User: Which surface does this 63-residue minibinder cover on the damage-inducible protein DinB from Candidatus Heimdallarchaeota archaeon?

Target: MLANFLKSAINRHFEETKLIIDQLTDDLFEKKASEETRKTADIILHMIRSYEFYSRGLSEGEWIPAPYSLDKYNNSRKIKSLYIEVVKITNKYLENITDESLLEEVKGFNRTATKGEILLELLEHGLHHRGQLSVYYRLSKKKPAEIKYII

Starting binder: SRPLKRLAERLYRILRRSARINRELYEEYGKKNPAIRAAFRDLDPDAFGSYIREFERLVRELD

Computed backbone of the complex, before any changes:
Amino acid sequence: MLANFLKSAINRHFEETKLIIDQLTDDLFEKKASEETRKTADIILHMIRSYEFYSRGLSEGEWIPAPYSLDKYNNSRKIKSLYIEVVKITNKYLENITDESLLEEVKGFNRTATKGEILLELLEHGLHHRGQLSVYYRLSKKKPAEIKYII
Amino acid sequence: SRPLKRLAERLYRILRRSARINRELYEEYGKKNPAIRAAFRDLDPDAFGSYIREFERLVRELD
Repeated sequence: MLANFLKSAINRHFEETKLIIDQLTDDLFEKKASEETRKTADIILHMIRSYEFYSRGLSEGEWIPAPYSLDKYNNSRKIKSLYIEVVKITNKYLENITDESLLEEVKGFNRTATKGEILLELLEHGLHHRGQLSVYYRLSKKKPAEIKYII
Repeated sequence: SRPLKRLAERLYRILRRSARINRELYEEYGKKNPAIRAAFRDLDPDAFGSYIREFERLVRELD
């Protein structure tokens, strides 16, 4: 019940976010809002890396940063393909999560937490950075894709 | 199960706190920039709100 709810919520987030990822064009890679803000590509890669980071960490106890850098993923087509691949990787790590496994504790990067807490943090982190991405699209004069929320 | 219900209640509180913090952050930043304010309207109530309502229902139904 709880595990299926969390997995379903995360996959809904993935489908909604794909609409915004699909809008990415190469001219957005060089856009900076200010010296204190990340460029659009950096935000997207950070978000994509986090999906794999959290899912692998909670599944296997390994807190190794995903190896996706702007040097390798340096155009919109590569990033869109990466997004699809990381969603698959993330769902593979989440495949065997059950209500009982959500209660298990894992030593995280900074503290010990239950798998349920780590899974929620994956969703929270994704929602936050999707919001940043929407801001950066609007600052770049691109309207973010409309997400039709349930209410 | 009791431990599962306690976990669900904890996650619900965490999600509500995150939604509040996120809203406050974007409202403060949006005071200075209309484009950011417009993005906040799309994010705040709908991005977290639907998850919060569904989670509240789930917590009530766990026994």

Reply: A mostly helical face. It runs from a hydrophobic patch around target L2, F5 and L103, past the acidic E117, E121 and E124, to H128, V135 and R138. All structures and binding effects here are predicted, not measured, and may be mistaken.

User: In the first step, binder N22 hydrogen-bonds to target H128, and binder R53 rests on target I151. Is N22F/R53H a stronger or weaker binder?

Reply: Much weaker, by prediction. F22 only grazes H128, while H53 stays on I151. The lost hydrogen bond may go uncompensated here, but neither substitution is isolated. The start remains the template, meaning the best design so far.

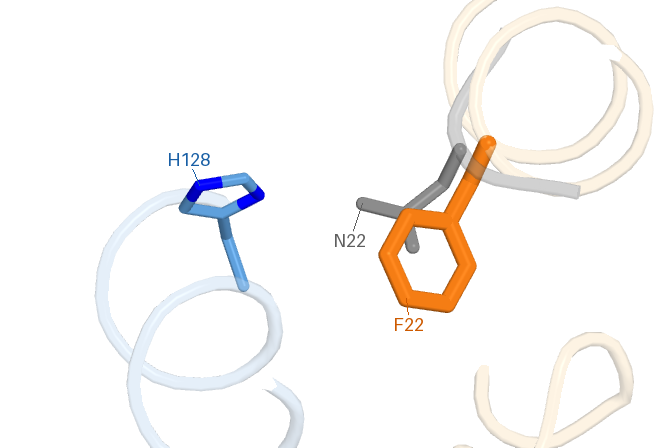
N22F beside target H128, with the old side chain gray, the new one orange and target residues blue. Dashes in these pictures mark polar contacts in a single prediction; the text goes by what most predictions agree on, which may be fewer bonds.

User: Next, N22F is paired with a change at binder F40, which has no stable contact. Verdict on N22F/F40Y?

Reply: Predicted beneficial, and it becomes the template. F22 now lies against target H128 and G131, and Y40 brushes V135. Aromatic packing can apparently replace the hydrogen bond, depending on the accompanying substitution.

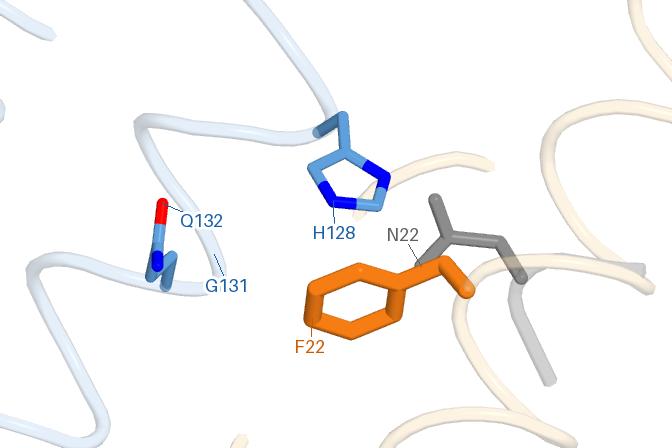
N22F with target H128, G131 and Q132.

User: Binder Y40 brushes V135, and F55 sits on target L2, F5 and L6. Is the binder improved by Y40F/F55M?

Reply: It appears not; modelled binding worsens sharply. F40 contacts V135, but M55 misses L6. Methionine may fill this patch less well than a ring, though the reversion could also matter.

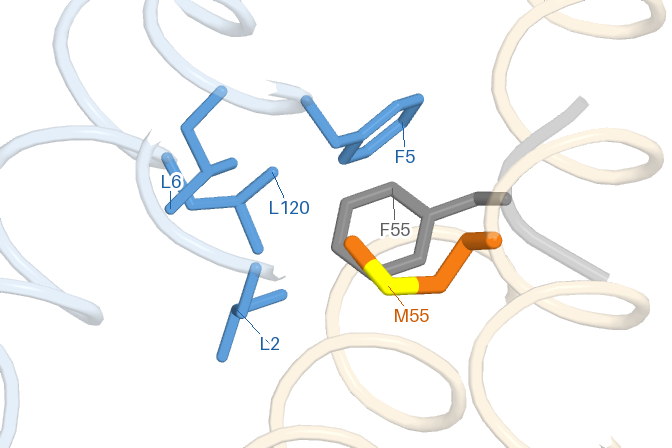
F55M with target L2, F5, L6 and L120.

User: Binder L11 covers target G116, E117 and L120, while L43 meets G131 and S134. Does L11K/L43V improve recognition?

Reply: No, predicted recognition is far worse. No reliable pose emerges, so contacts cannot explain it. Burying lysine's charge is one possible cost.

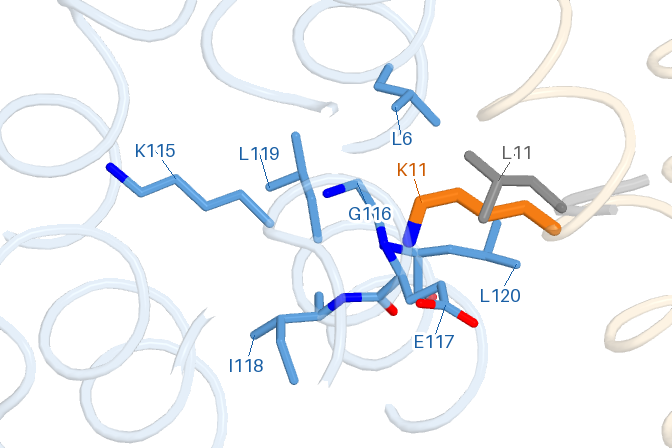
L11K laid onto the earlier design's pose, with target L6 and K115 through L120.

User: Binder L58 touches target L2 and F5. Is L58F a gain-of-affinity substitution?

Reply: Yes, predicted affinity improves, and it joins the template. F58 keeps both partners and reaches target M1. The larger ring probably covers this hydrophobic patch more fully.

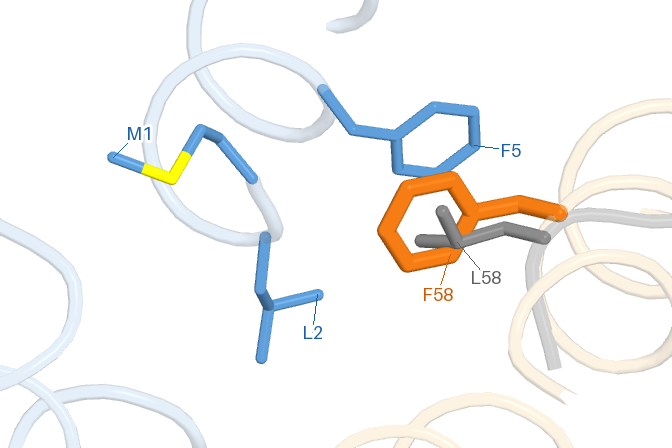
L58F with target M1, L2 and F5.

User: Binder A8 contacts target L2, and loop residue D46 has no steady partner. Does A8L/D46S improve complementarity?

Reply: No, computed binding worsens greatly. L8 still meets L2 and S46 skims target Y149, but binder L4 loses L2. Crowding by the larger side chain is plausible, though unproven.

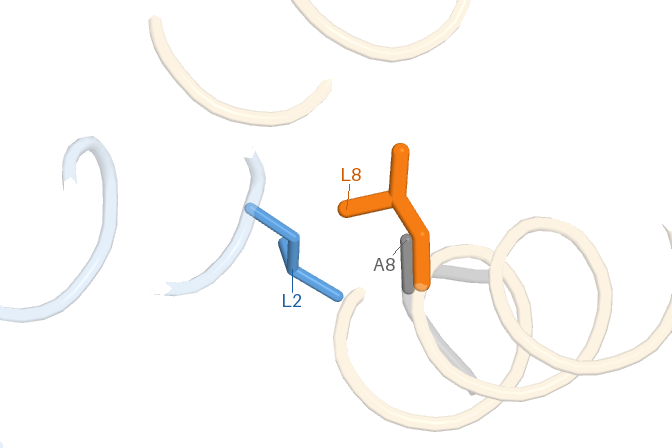
A8L with target L2.

User: Binder L7 nestles among target L2, L102 and L103, and F58 covers M1, L2 and F5. Is L7T/F58L stronger or weaker than the template?

Reply: Far weaker in the prediction, with no dependable placement. It undoes a favorable substitution, and small, polar threonine probably suits the leucine cluster poorly.

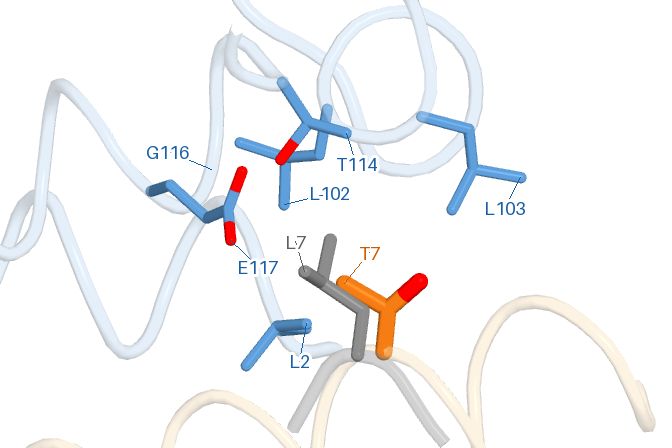
L7T with target L2, L102, L103, T114, G116 and E117.

User: Binder I14, in the first helix, leans on target L120, and L43, in the second, on G131 and S134. Verdict on I14R/L43D?

Reply: Beneficial as modelled, and both carry forward. R14 keeps L120 and forms salt bridges with target E121 and E124, while D43 has no stable contact. Arginine's greasy stem and charged tip seem suited to this site, although the pair shares the credit.

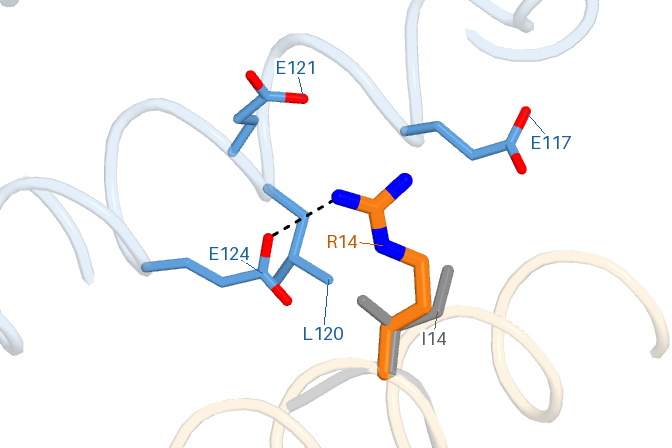
I14R with target E117, L120, E121 and E124.

User: Binder D42 has no steady partner in this template. Is the binder improved by D42R?

Reply: It appears not; predicted binding hardly changes, so the template stays. R42 lies against target R138, where like-charge repulsion may offset the packing.

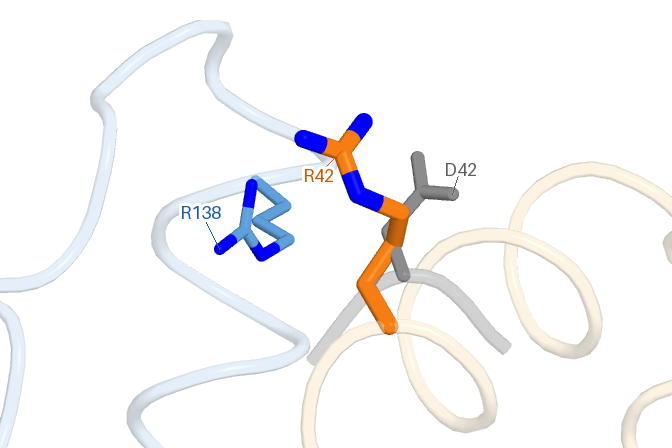
D42R with target R138.

User: Binder D46 now grazes target Y149. Does D46G confer improved recognition?

Reply: No, computed recognition is essentially unaffected. G46 only skims target R130, suggesting that this loop position contributes little directly.

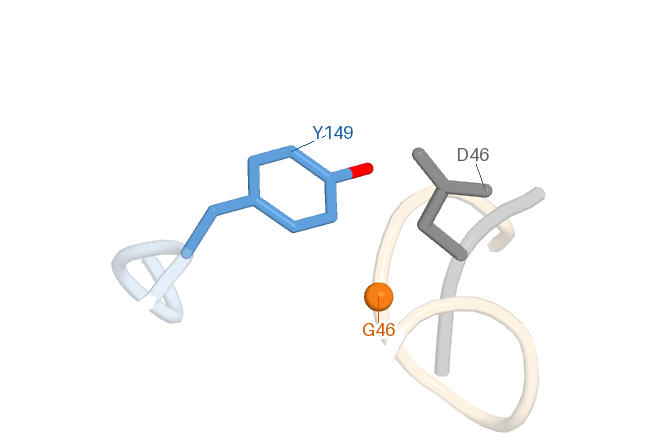
D46G with target Y149.

User: Binder R14 bridges target E121 and E124, and A35 lightly touches L139. Does R14Q/A35D gain affinity?

Reply: No, expected affinity is about unchanged. Q14 keeps target L120 and hydrogen-bonds to E124 and the E117 backbone, while D35 stays marginal. Those bonds may stand in for the salt bridges. The template keeps R14.

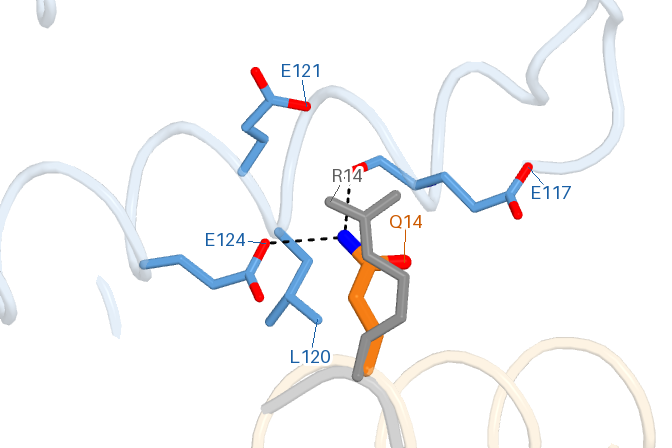
R14Q with target E117, L120, E121 and E124.

User: Binder P3 rests on target L103. Does P3A improve complementarity?

Reply: No, modelled binding stays level. A3 also touches L103, so the proline ring seems dispensable.

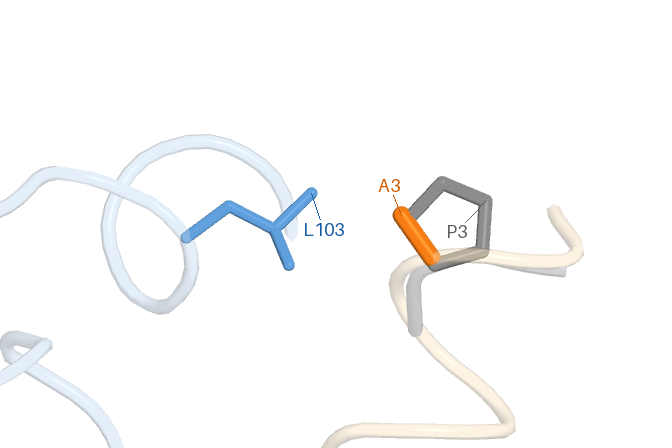
P3A with target L103.

User: Binder P3 touches L103, L4 meets target L2, D99 and L103, D42 is free, and E54 contacts F5 and pairs with R12. Is P3A/L4E/D42R/E54D stronger or weaker?

Reply: Neither; it is predicted about on par and is not kept. A3 and D54 preserve their contacts, and R42 stays free. E4 retains L103 but loses L2 and sits near the acidic target D99 and E100. The contacts don't explain why that is tolerated.

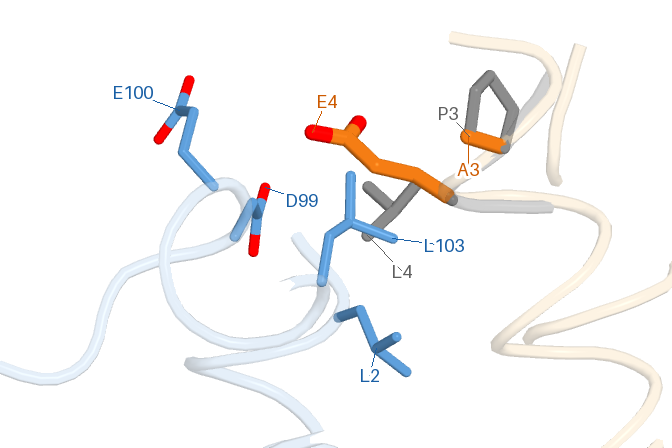
L4E and P3A with target L2, D99, E100 and L103.

User: Binder R14 pairs with target E121 and E124, and S18 hydrogen-bonds to E124. Verdict on R14K/S18V?

Reply: Detrimental, by prediction. K14 keeps L120 and E124 but loses E121, and V18 touches E124 without a hydrogen bond. A thinner polar network is the likely cost, from either substitution or both.

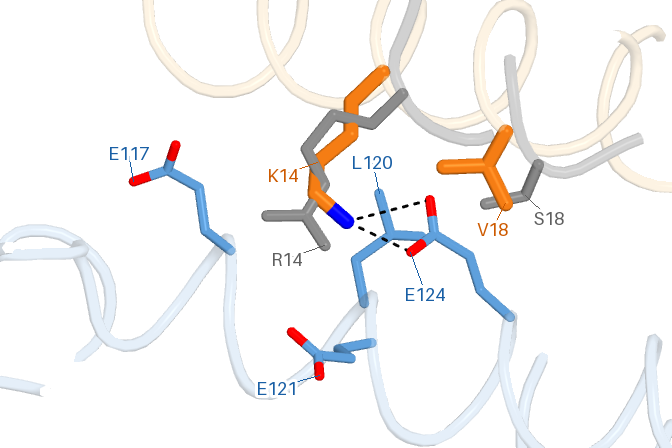
R14K and S18V with target E117, L120, E121 and E124.

User: Binder D46 grazes target Y149. In the third helix, F48 covers target L127 and H128, and F55 covers L2, F5 and L6. Binder Y51 sits among target A9, R12, L123 and L127, hydrogen-bonding to E16 and the H13 backbone. Is the binder improved by D46E/F48H/Y51S/F55I?

Reply: It appears not; predicted binding falls steeply, and the pose is uncertain. Replacing these aromatics together probably removes much of the helix's packing.

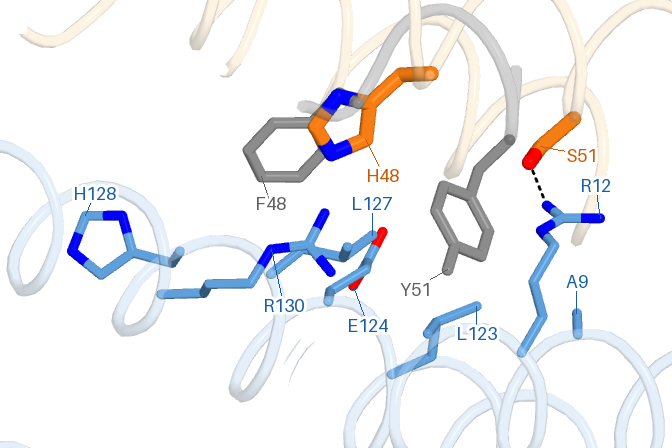
Y51S and F48H with target A9, R12, L123, E124, L127, H128 and R130.

User: Starting from those same F48 and Y51 contacts, does F48I/Y51W improve recognition?

Reply: No, modelled recognition is much worse. I48 keeps L127 but loses H128. W51 meets target F5, A9 and L123 without tyrosine's hydrogen bonds. Hydrophobic bulk alone seems insufficient at this pair of positions.

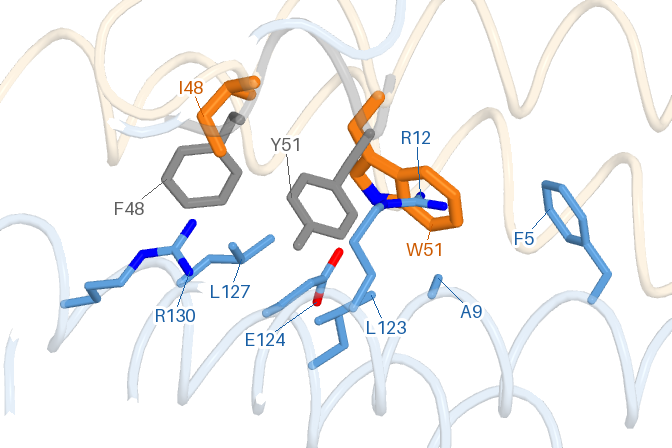
Y51W and F48I with target F5, A9, R12, L123, E124, L127 and R130.

User: Binder D42 and D44 lack steady partners, A47 skims target R130 and Y149, and E54 engages F5 and R12. Does D42R/D44A/A47V/E54D improve complementarity?

Reply: Yes, predicted binding improves, making this the template. Loop residue A44 meets target G131, and V47 covers L127, R130 and G131. R42 lies against R138, and D54 keeps F5 and R12. Since D42R and E54D appear in neutral steps, the new nonpolar packing is the likelier cause, though it is not isolated.

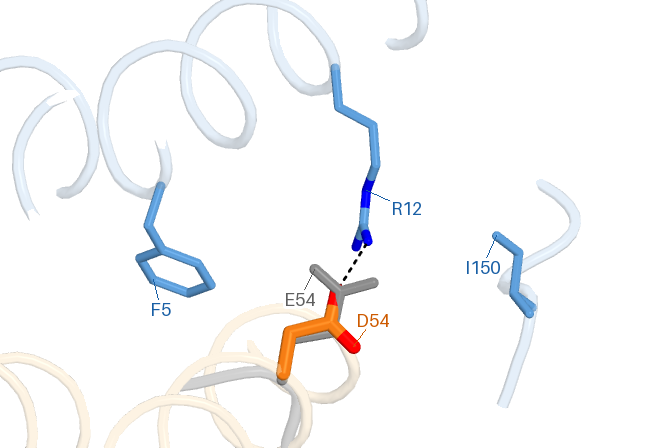
E54D with target F5, R12 and I150.

User: Which design is best overall?

Reply: The one carrying I14R/N22F/F40Y/D42R/L43D/D44A/A47V/E54D/L58F, predicted to bind far better than the start. Its interface is confidently modelled, and binder D43 now forms a salt bridge with target R138.

Final binder: SRPLKRLAERLYRRLRRSARIFRELYEEYGKKNPAIRAAYRRDAPDVFGSYIRDFERFVRELD

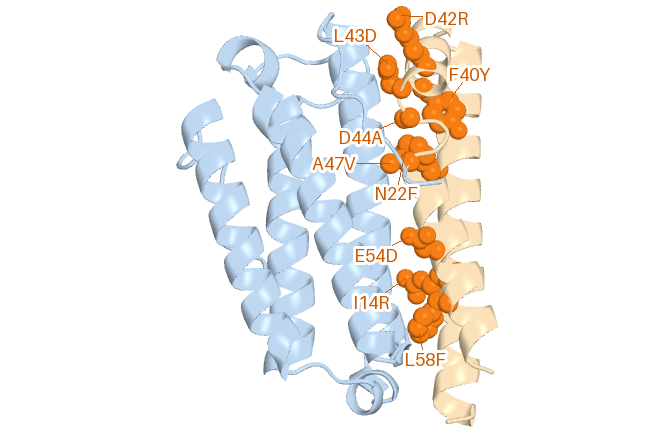
The final complex, with the target pale blue, the binder pale orange and side chains that differ from the start as orange spheres.

User: What does this target want from a binder?

Reply: The predictions favor hydrophobic cover at both ends of the site, with polar partners between. At one end, binder L7 and L11 cover target L102, L103 and L120, while binder F55 and F58 cover the patch around L2 and F5. In the middle, the target's glutamates favor arginine or perhaps glutamine at binder position 14 and serine at 18. Nearby, tyrosine at 51 supplies both packing and hydrogen bonds, and an acid at 54 pairs with target R12. At the other end, binder F22 and F48, with the small nonpolar A44 and V47, fit around target L127, H128 and G131.

Binder positions 3, 42 and 46 look tolerant. The predictions discourage polar residues at 7 and 11, extra bulk at 8, weakening the bonds from 14 and 18, and replacing the aromatics at 48, 51 and 55. These warnings rest on combined substitutions, and only L58F shows a predicted gain on its own.